User: The target is an SGNH hydrolase-type esterase domain-containing protein from Bacteroidota.

Target sequence: MSNNHSAISERNILCLGDSYTIGEAVPQENSFPFETLKLLQKNGYSFTTPEIIAKTGWTTDELATAIKEANLKSKYDIVTLLIGVNNQYRKRSIEEYKTEFTALLETAISLSKQGAKSVFILSIPDWGITPFVAQDAHKRTASQISIQIEKFNFTKQEIAAQFGVKFINITPISQDAKNDSQLLAEDGLHPSGKMYLQWAKLLATEIEKLFLKK

Starting binder: MKFTEEEKKEVKELLKKAYEARDKDPELYKKIFERLKEIMEDKPPGMTYPGPRGVNLWKNEKGKVFIVQI

Predicted starting complex, target first:
Amino acid sequence: MSNNHSAISERNILCLGDSYTIGEAVPQENSFPFETLKLLQKNGYSFTTPEIIAKTGWTTDELATAIKEANLKSKYDIVTLLIGVNNQYRKRSIEEYKTEFTALLETAISLSKQGAKSVFILSIPDWGITPFVAQDAHKRTASQISIQIEKFNFTKQEIAAQFGVKFINITPISQDAKNDSQLLAEDGLHPSGKMYLQWAKLLATEIEKLFLKK
Amino acid sequence: MKFTEEEKKEVKELLKKAYEARDKDPELYKKIFERLKEIMEDKPPGMTYPGPRGVNLWKNEKGKVFIVQI
């Protein structure tokens, strides 16, 4: 009996975001897109190398422009979207974020083979608990930053629910870095590979549910 | 220990150039980073200087210098 591994064919994944997607300050192979695929491949799911449209510092509008300029496939088996920390950092309004994130989510859905079902939103990690707070040009407190990140994530979650898209809440895991410096990269801001693996475990679990449906 | 006014002007310009070069000109970025490390040699741990778009110069508690960008 031939197992149909090759006939199930390699799946593809498109990851849209910023520094938290490209893996700023760590090897790209330790970023959450790559760690997620390692976990899925370990469980027997075949994927091509992740396609990543992400750059450190990008806001929602910069990501949107990059997507329009990219030479993407028409459809992907899985699409992830993690964006907004730089909207918060640069003091963009929540109303602007709501509009632009919604447009990005609609684009992600249009690039997804199963529409909303195979799009996954990740929450914004809380940089308010990191040493980088001392470097904030806007001189916000840790508490102010954490509260603002919570507001952006609440908006994200509401939009996810409106569109029937899975919301992967990695923010509590990011907050563990307050008491565990191994969860941060040497730059005192970005996740280490250890933290990205924890995000990847959550994401892979939700992706596997899609594959095991019905 | 503090940045002189001349150093502030140079660091501000270098961080702007680092932001612009980061993905386009790796050799220029590296050269800029080496100069920023020189300026930071006599600065205490924790010293920082903010640049454009959250591109900050930072010396950590162990004395290692970074350009950190959110």

Advisor: Every structure and binding outcome here is predicted rather than measured.

User: The first trial changes the binder's arginine 53 to histidine and glutamine 69 to asparagine. What happens?

Advisor: Arg53 forms a salt bridge with target Glu62 and lies against target Arg90, while Gln69 rests on target Thr56. The variant is inferior to the start by the score. His53 finds no stable partner, Asn69 meets target Glu24, and binder Arg22 and Asp23 lose their salt bridges. Weaker charge pairing may be the cost.

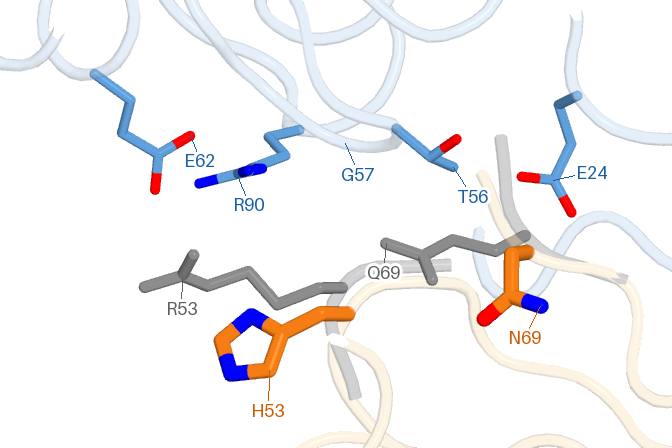
Arginine 53 to histidine and glutamine 69 to asparagine, old side chains gray and new orange, with target Glu24, Thr56 and Glu62 in blue. The close-ups each come from a single predicted structure, whose polar contacts are dashed; only those that persist from model to model count as bonds in the text.

User: What about arginine 22 to aspartate with aspartate 23 to tyrosine?

Advisor: These binder loop residues pair with target Glu24 and Lys55, respectively. The mutations are expected to reduce affinity sharply. No reliable complex emerges, perhaps because both salt bridges go and Asp22 would face another acid.

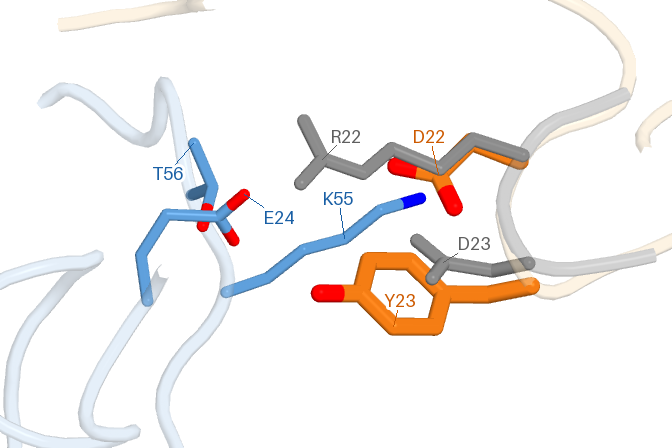
Arginine 22 to aspartate and aspartate 23 to tyrosine, with target Glu24 and Lys55.

User: And tryptophan 58 to aspartate, phenylalanine 66 to leucine and isoleucine 70 to phenylalanine?

Advisor: Binder Trp58 covers target Gln135, Asp187 and Gly188, and Phe66 lies on target Glu186 and Asp187. Ile70, the binder's C-terminal residue, occupies a hydrophobic pocket of target Val85, Tyr89, Trp127, Phe132 and Leu189. This design is far inferior by the score and cannot be placed with confidence. Putting an acid near target Asp187 may contribute.

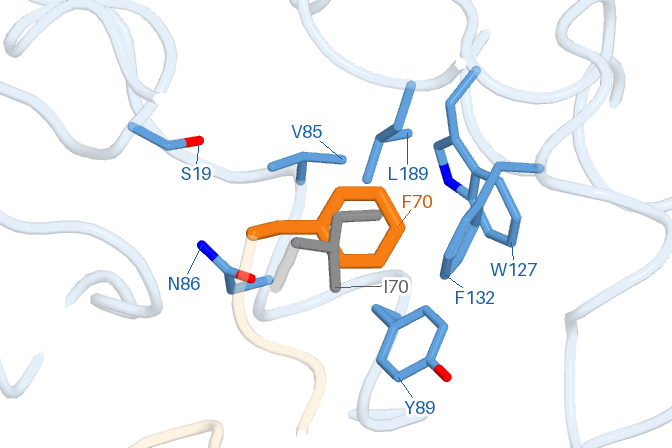
Isoleucine 70 to phenylalanine, with target Val85, Tyr89 and Phe132.

User: How do arginine 22 to tyrosine and glutamine 69 to histidine fare?

Advisor: Arg22 pairs with target Glu24, and Gln69 touches target Thr56. The change is expected to reduce affinity. Both new rings contact Thr56, and Tyr22 hydrogen-bonds to its backbone. That apparently fails to repay the loss of the salt bridge and of Ile70's backbone bond to target Asn86.

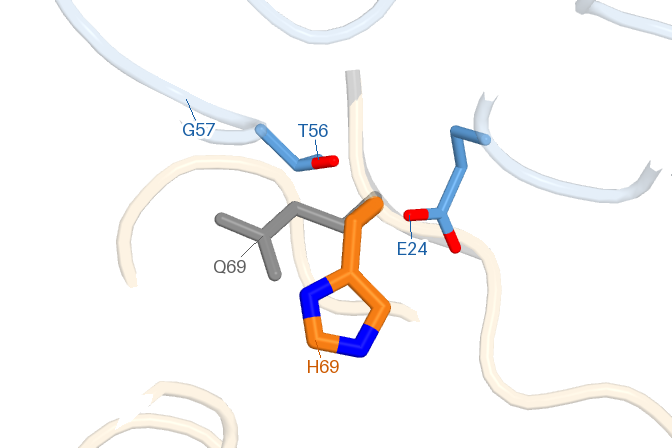
Glutamine 69 to histidine, with target Glu24, Thr56 and Gly57.

User: What follows from asparagine 60 to isoleucine and isoleucine 70 to valine?

Advisor: Asn60, on the binder's second strand, only grazes target Glu186, while Ile70 sits in the pocket. By the score, the result is much inferior, and its binding mode is uncertain. Valine may fill the pocket less well, though its effect is not isolated.

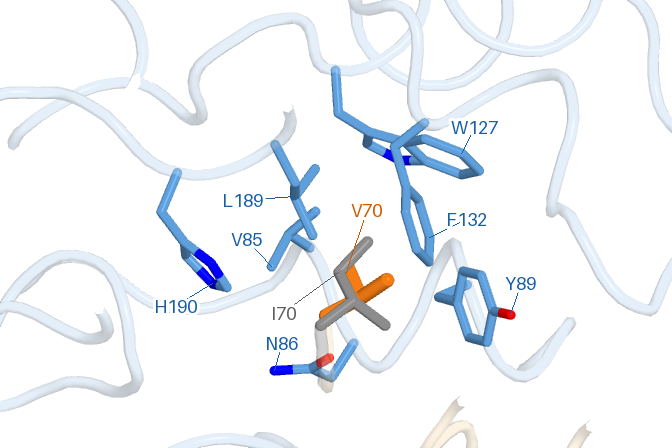
Isoleucine 70 to valine, with target Val85, Tyr89 and Leu189.

User: And phenylalanine 66 to alanine with isoleucine 70 to tryptophan?

Advisor: Phe66, on the binder's third strand, covers target Glu186 and Asp187, and Ile70 supplies the pocket contacts. This pair is expected to reduce affinity greatly, with no dependable docking. Alanine removes a broad surface, and tryptophan may crowd the pocket.

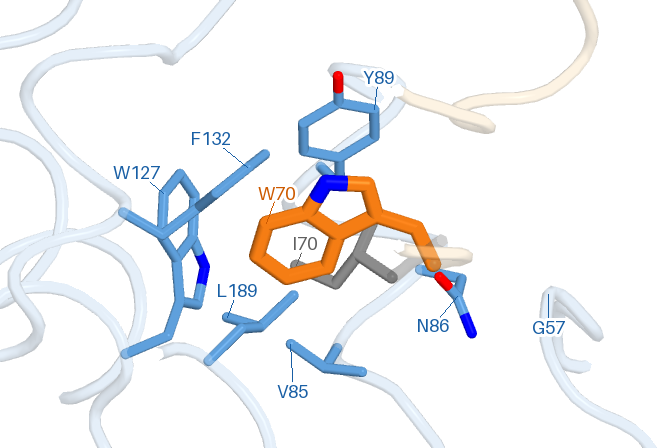
Isoleucine 70 to tryptophan, with target Tyr89, Trp127 and Phe132.

User: What about arginine 53 to isoleucine, asparagine 56 to aspartate and tryptophan 58 to phenylalanine?

Advisor: Arg53 pairs with target Glu62, Asn56 hydrogen-bonds to the backbone of target Gln135, and binder Trp58 leans on that glutamine. The combination is far inferior by the score. Its placement is unresolved, but losing a positive charge and adding a negative one plausibly suits this acid-bearing site poorly.

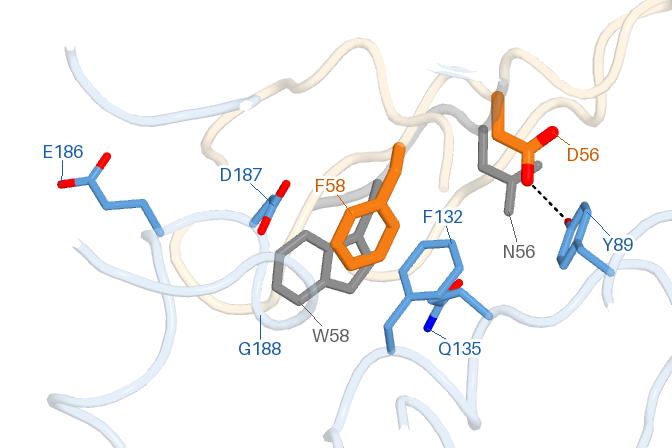
Asparagine 56 to aspartate and tryptophan 58 to phenylalanine, with target Gln135 and Asp187.

User: How about arginine 22 to valine and asparagine 56 to tyrosine?

Advisor: The original binder residues make polar links to target Glu24 and Gln135. Replacing them is expected to reduce affinity substantially. No clear arrangement emerges, possibly because valine cannot pair with an acid and tyrosine fits poorly in asparagine's place.

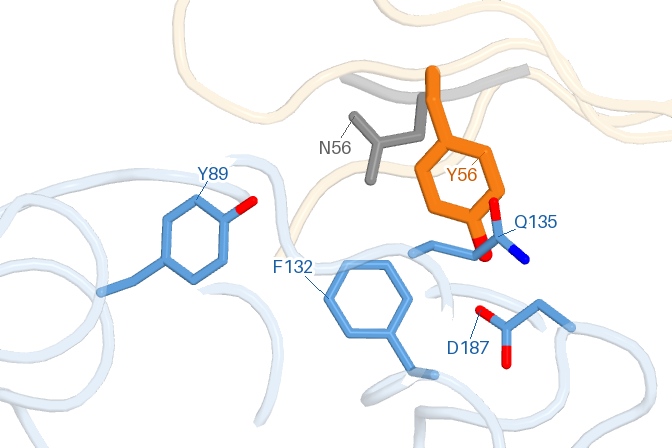
Asparagine 56 to tyrosine, with target Phe132 and Gln135.

User: And arginine 22 to methionine, aspartate 23 to asparagine and glutamine 69 to phenylalanine?

Advisor: These binder positions contact target Glu24, Lys55 and Thr56, respectively. The variant is much inferior by the score. Neutralizing both charges might matter, but there are no trustworthy new contacts to explain it.

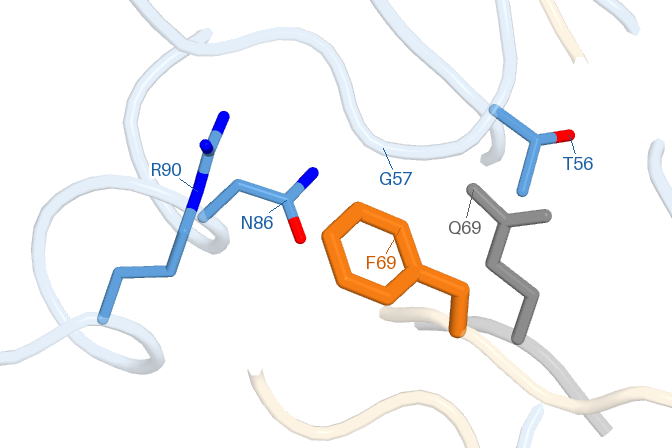
Glutamine 69 to phenylalanine, with target Thr56 and Gly57.

User: What do asparagine 56 to leucine, lysine 64 to arginine and isoleucine 70 to tyrosine do?

Advisor: Asn56 bonds to target Gln135, Lys64 forms a salt bridge with target Glu186, and Ile70 fills the pocket. Together the mutations are expected to reduce affinity steeply, leaving the binder's position uncertain. Leucine's side chain cannot hydrogen-bond, and tyrosine may be too bulky.

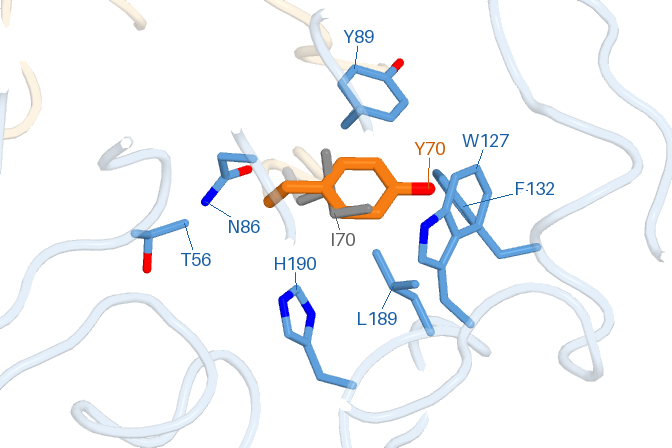
Isoleucine 70 to tyrosine, with target Tyr89, Trp127 and Phe132.

User: What about threonine 48 to isoleucine, asparagine 56 to arginine and isoleucine 70 to proline?

Advisor: Thr48, on the binder's first strand, and Asn56 both contact target Gln135. Ile70's backbone bonds to target Ser19 and Asn86. This design is superior by the score and becomes the running best, carrying all three mutations forward.

Ile48 still touches Gln135, while Arg56 keeps the backbone bond and stretches across target Phe132, Gln135 and Ala137. Pro70 retains most pocket contacts, and its backbone bonds to target Gly57 and Asn86. Binder Tyr19, in the first helix, also engages target Lys55 and target Trp58. Arginine's reach and proline's rigidity may help, but neither can be credited alone.

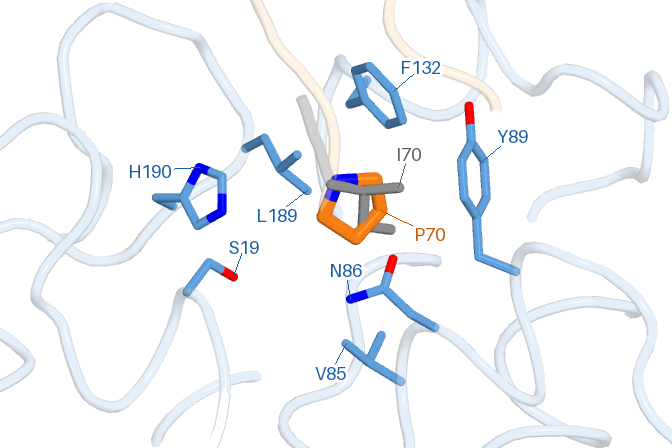
Isoleucine 70 to proline, with target Val85, Asn86, Tyr89 and Phe132.

User: From there, how do arginine 53 to glutamate, glutamine 69 to leucine and proline 70 to serine fare?

Advisor: Arg53 bonds to target Gly57 and Glu62, Gln69 contacts target Thr56 and His190, and Pro70 holds the pocket. The variant is far inferior to the running best by the score, with no convincing complex. Glutamate probably repels Glu62, and serine offers little hydrophobic surface.

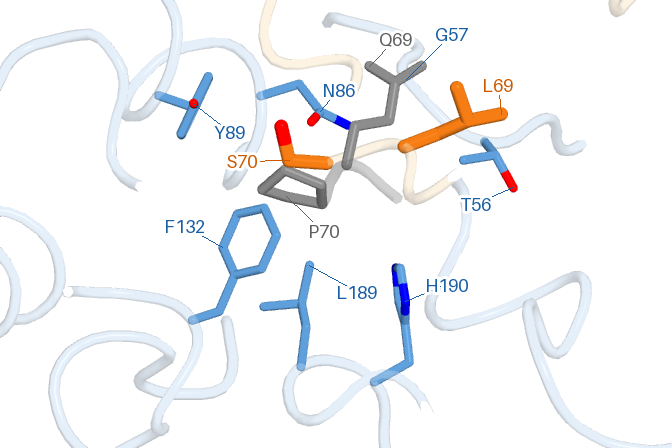
Glutamine 69 to leucine and proline 70 to serine, with target Thr56, Tyr89 and His190.

User: And arginine 53 to glutamate with phenylalanine 66 to leucine?

Advisor: Arg53 pairs with target Glu62 despite the like charge of target Arg90 nearby, and Phe66 covers target Glu186 and Asp187. The pair is expected to reduce affinity greatly. Glu53 merely brushes target Tyr89, Leu66 hardly reaches the two acids, and binder Tyr19 disengages. Pairing with Glu62 seems to matter more than avoiding Arg90, although the lost ring may share the blame.

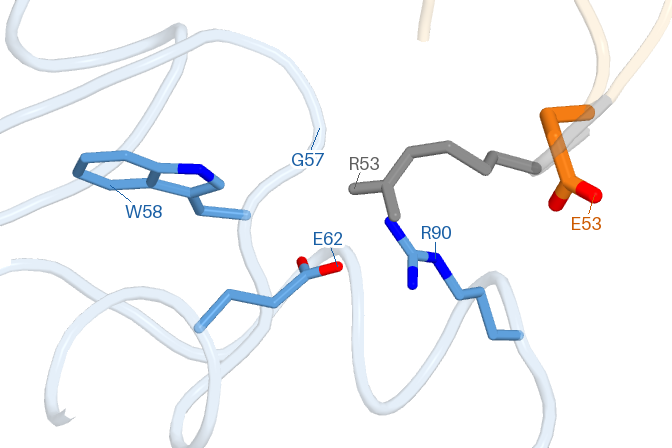
Arginine 53 to glutamate, with target Glu62 and Arg90.

User: What happens with arginine 56 to methionine and proline 70 to asparagine?

Advisor: Arg56 spans target Phe132, Gln135 and Ala137, while Pro70 sits in the pocket. By the score, this is much inferior, and no docking is reliable. Methionine lacks arginine's hydrogen-bond donors, and asparagine is probably too polar for the pocket.

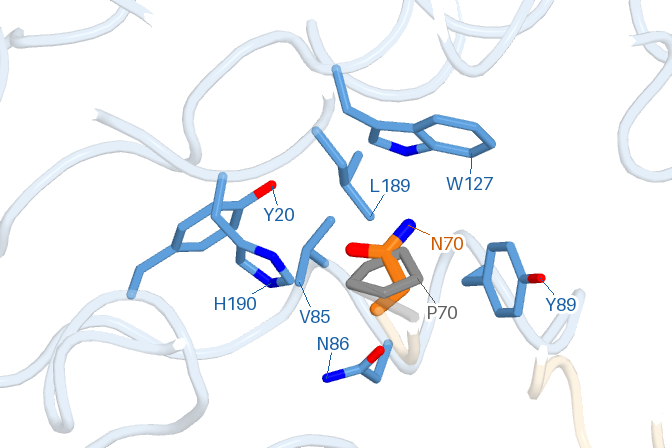
Proline 70 to asparagine, with target Val85, Tyr89 and Leu189.

User: How about valine 55 to tyrosine, valine 68 to isoleucine and proline 70 to phenylalanine?

Advisor: Binder Val55 has no lasting target contact, and Val68 touches target Phe132, Asp187 and Leu189 beside Pro70's pocket. These mutations are expected to reduce affinity sharply. Tyr55 gains no partner, and Ile68 keeps only Phe132. Phe70 enters the pocket but trades the bonds to target Gly57 and Asn86 for one to Ser19, and binder Tyr19 loses its contacts. The added bulk may shift how the binder sits.

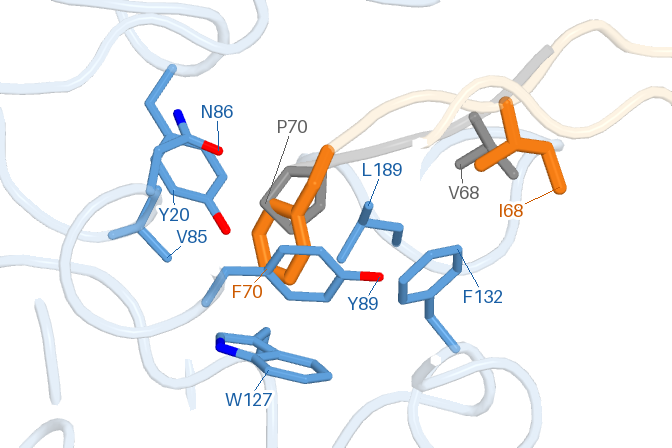
Valine 68 to isoleucine and proline 70 to phenylalanine, with target Trp127, Phe132 and Leu189.

User: And arginine 22 to lysine with aspartate 23 to asparagine?

Advisor: Arg22 pairs with target Glu24, while Asp23 now touches target Lys55 without a salt bridge. The change is expected to enhance affinity, and both mutations join the running best. Lys22 preserves the salt bridge, Asn23 only skims Lys55, and binder Tyr19 loses its bond to target Trp58. The retained positive charge may explain why this is tolerated, but the contacts do not explain the gain.

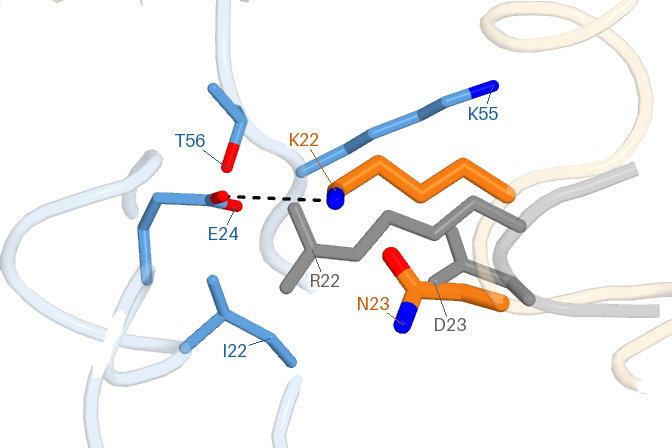
Arginine 22 to lysine and aspartate 23 to asparagine, with target Glu24 and Lys55.

User: What about isoleucine 48 to threonine and tryptophan 58 to arginine?

Advisor: Both binder residues lie against target Gln135, and the tryptophan also meets target Asp187. The result is inferior by the score. Thr48 hydrogen-bonds to Gln135 and Arg58 touches it, but the Asp187 contact goes, and binder Arg56 releases target Gln135 and Ala137. The two hydrophobic side chains may help hold Arg56 in place.

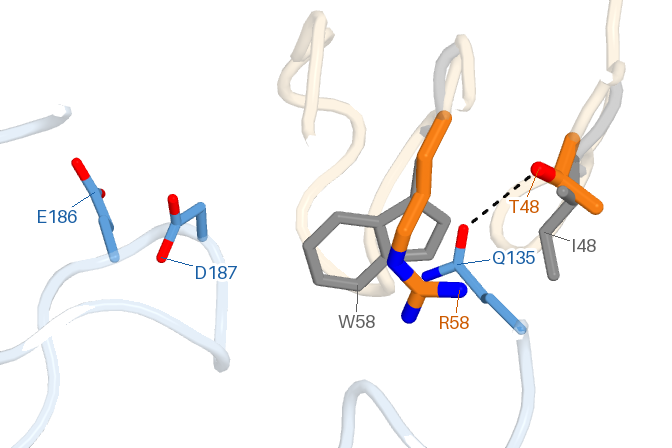
Isoleucine 48 to threonine and tryptophan 58 to arginine, with target Gln135 and Asp187.

User: And tryptophan 58 to leucine with proline 70 to tryptophan?

Advisor: Binder Trp58 spans target Gln135 and Asp187, and Pro70 occupies the pocket. This is expected to reduce affinity greatly, and the complex is poorly defined. Leucine probably covers too little surface, while tryptophan may overfill the pocket.

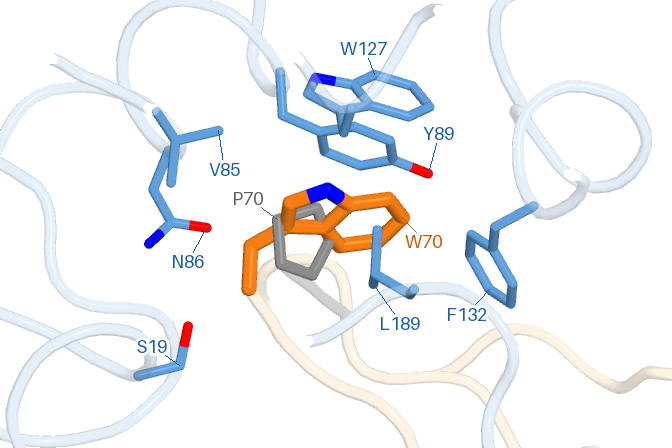
Proline 70 to tryptophan, with target Tyr89, Trp127 and Phe132.

User: Which design is best overall, and what does this target want?

Advisor: The best combines arginine 22 to lysine, aspartate 23 to asparagine, threonine 48 to isoleucine, asparagine 56 to arginine and isoleucine 70 to proline. It is far superior to the start by the score, with a confidently predicted interface.

Final binder: MKFTEEEKKEVKELLKKAYEAKNKDPELYKKIFERLKEIMEDKPPGMIYPGPRGVRLWKNEKGKVFIVQP

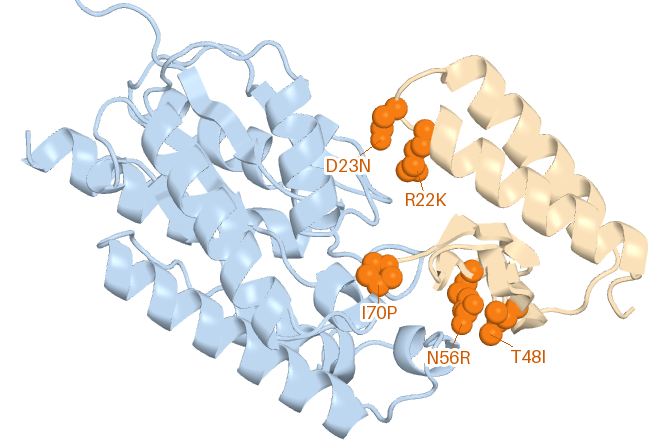
The final complex, with the target pale blue, the binder pale orange and side chains that differ from the start as orange spheres.

The predictions favor a compact, nonpolar binder terminus, with Pro70 against target Val85, Tyr89, Phe132 and Leu189, and Val68 alongside. On the binder's strands, they favor Ile48 and a long, hydrogen-bonding Arg56 at target Gln135, plus aromatic Trp58 and Phe66 over target Asp187. Positive side chains at binder positions 22, 53 and 64 match target Glu24, Glu62 and Glu186, while binder Tyr19 and Gln69 meet target Lys55 and Thr56.

They disfavor aromatic or polar residues at binder position 70, smaller side chains at 58 and 66, and loss of positive charge at 22 or 53. Because every trial combines mutations, each single-position preference remains an inference.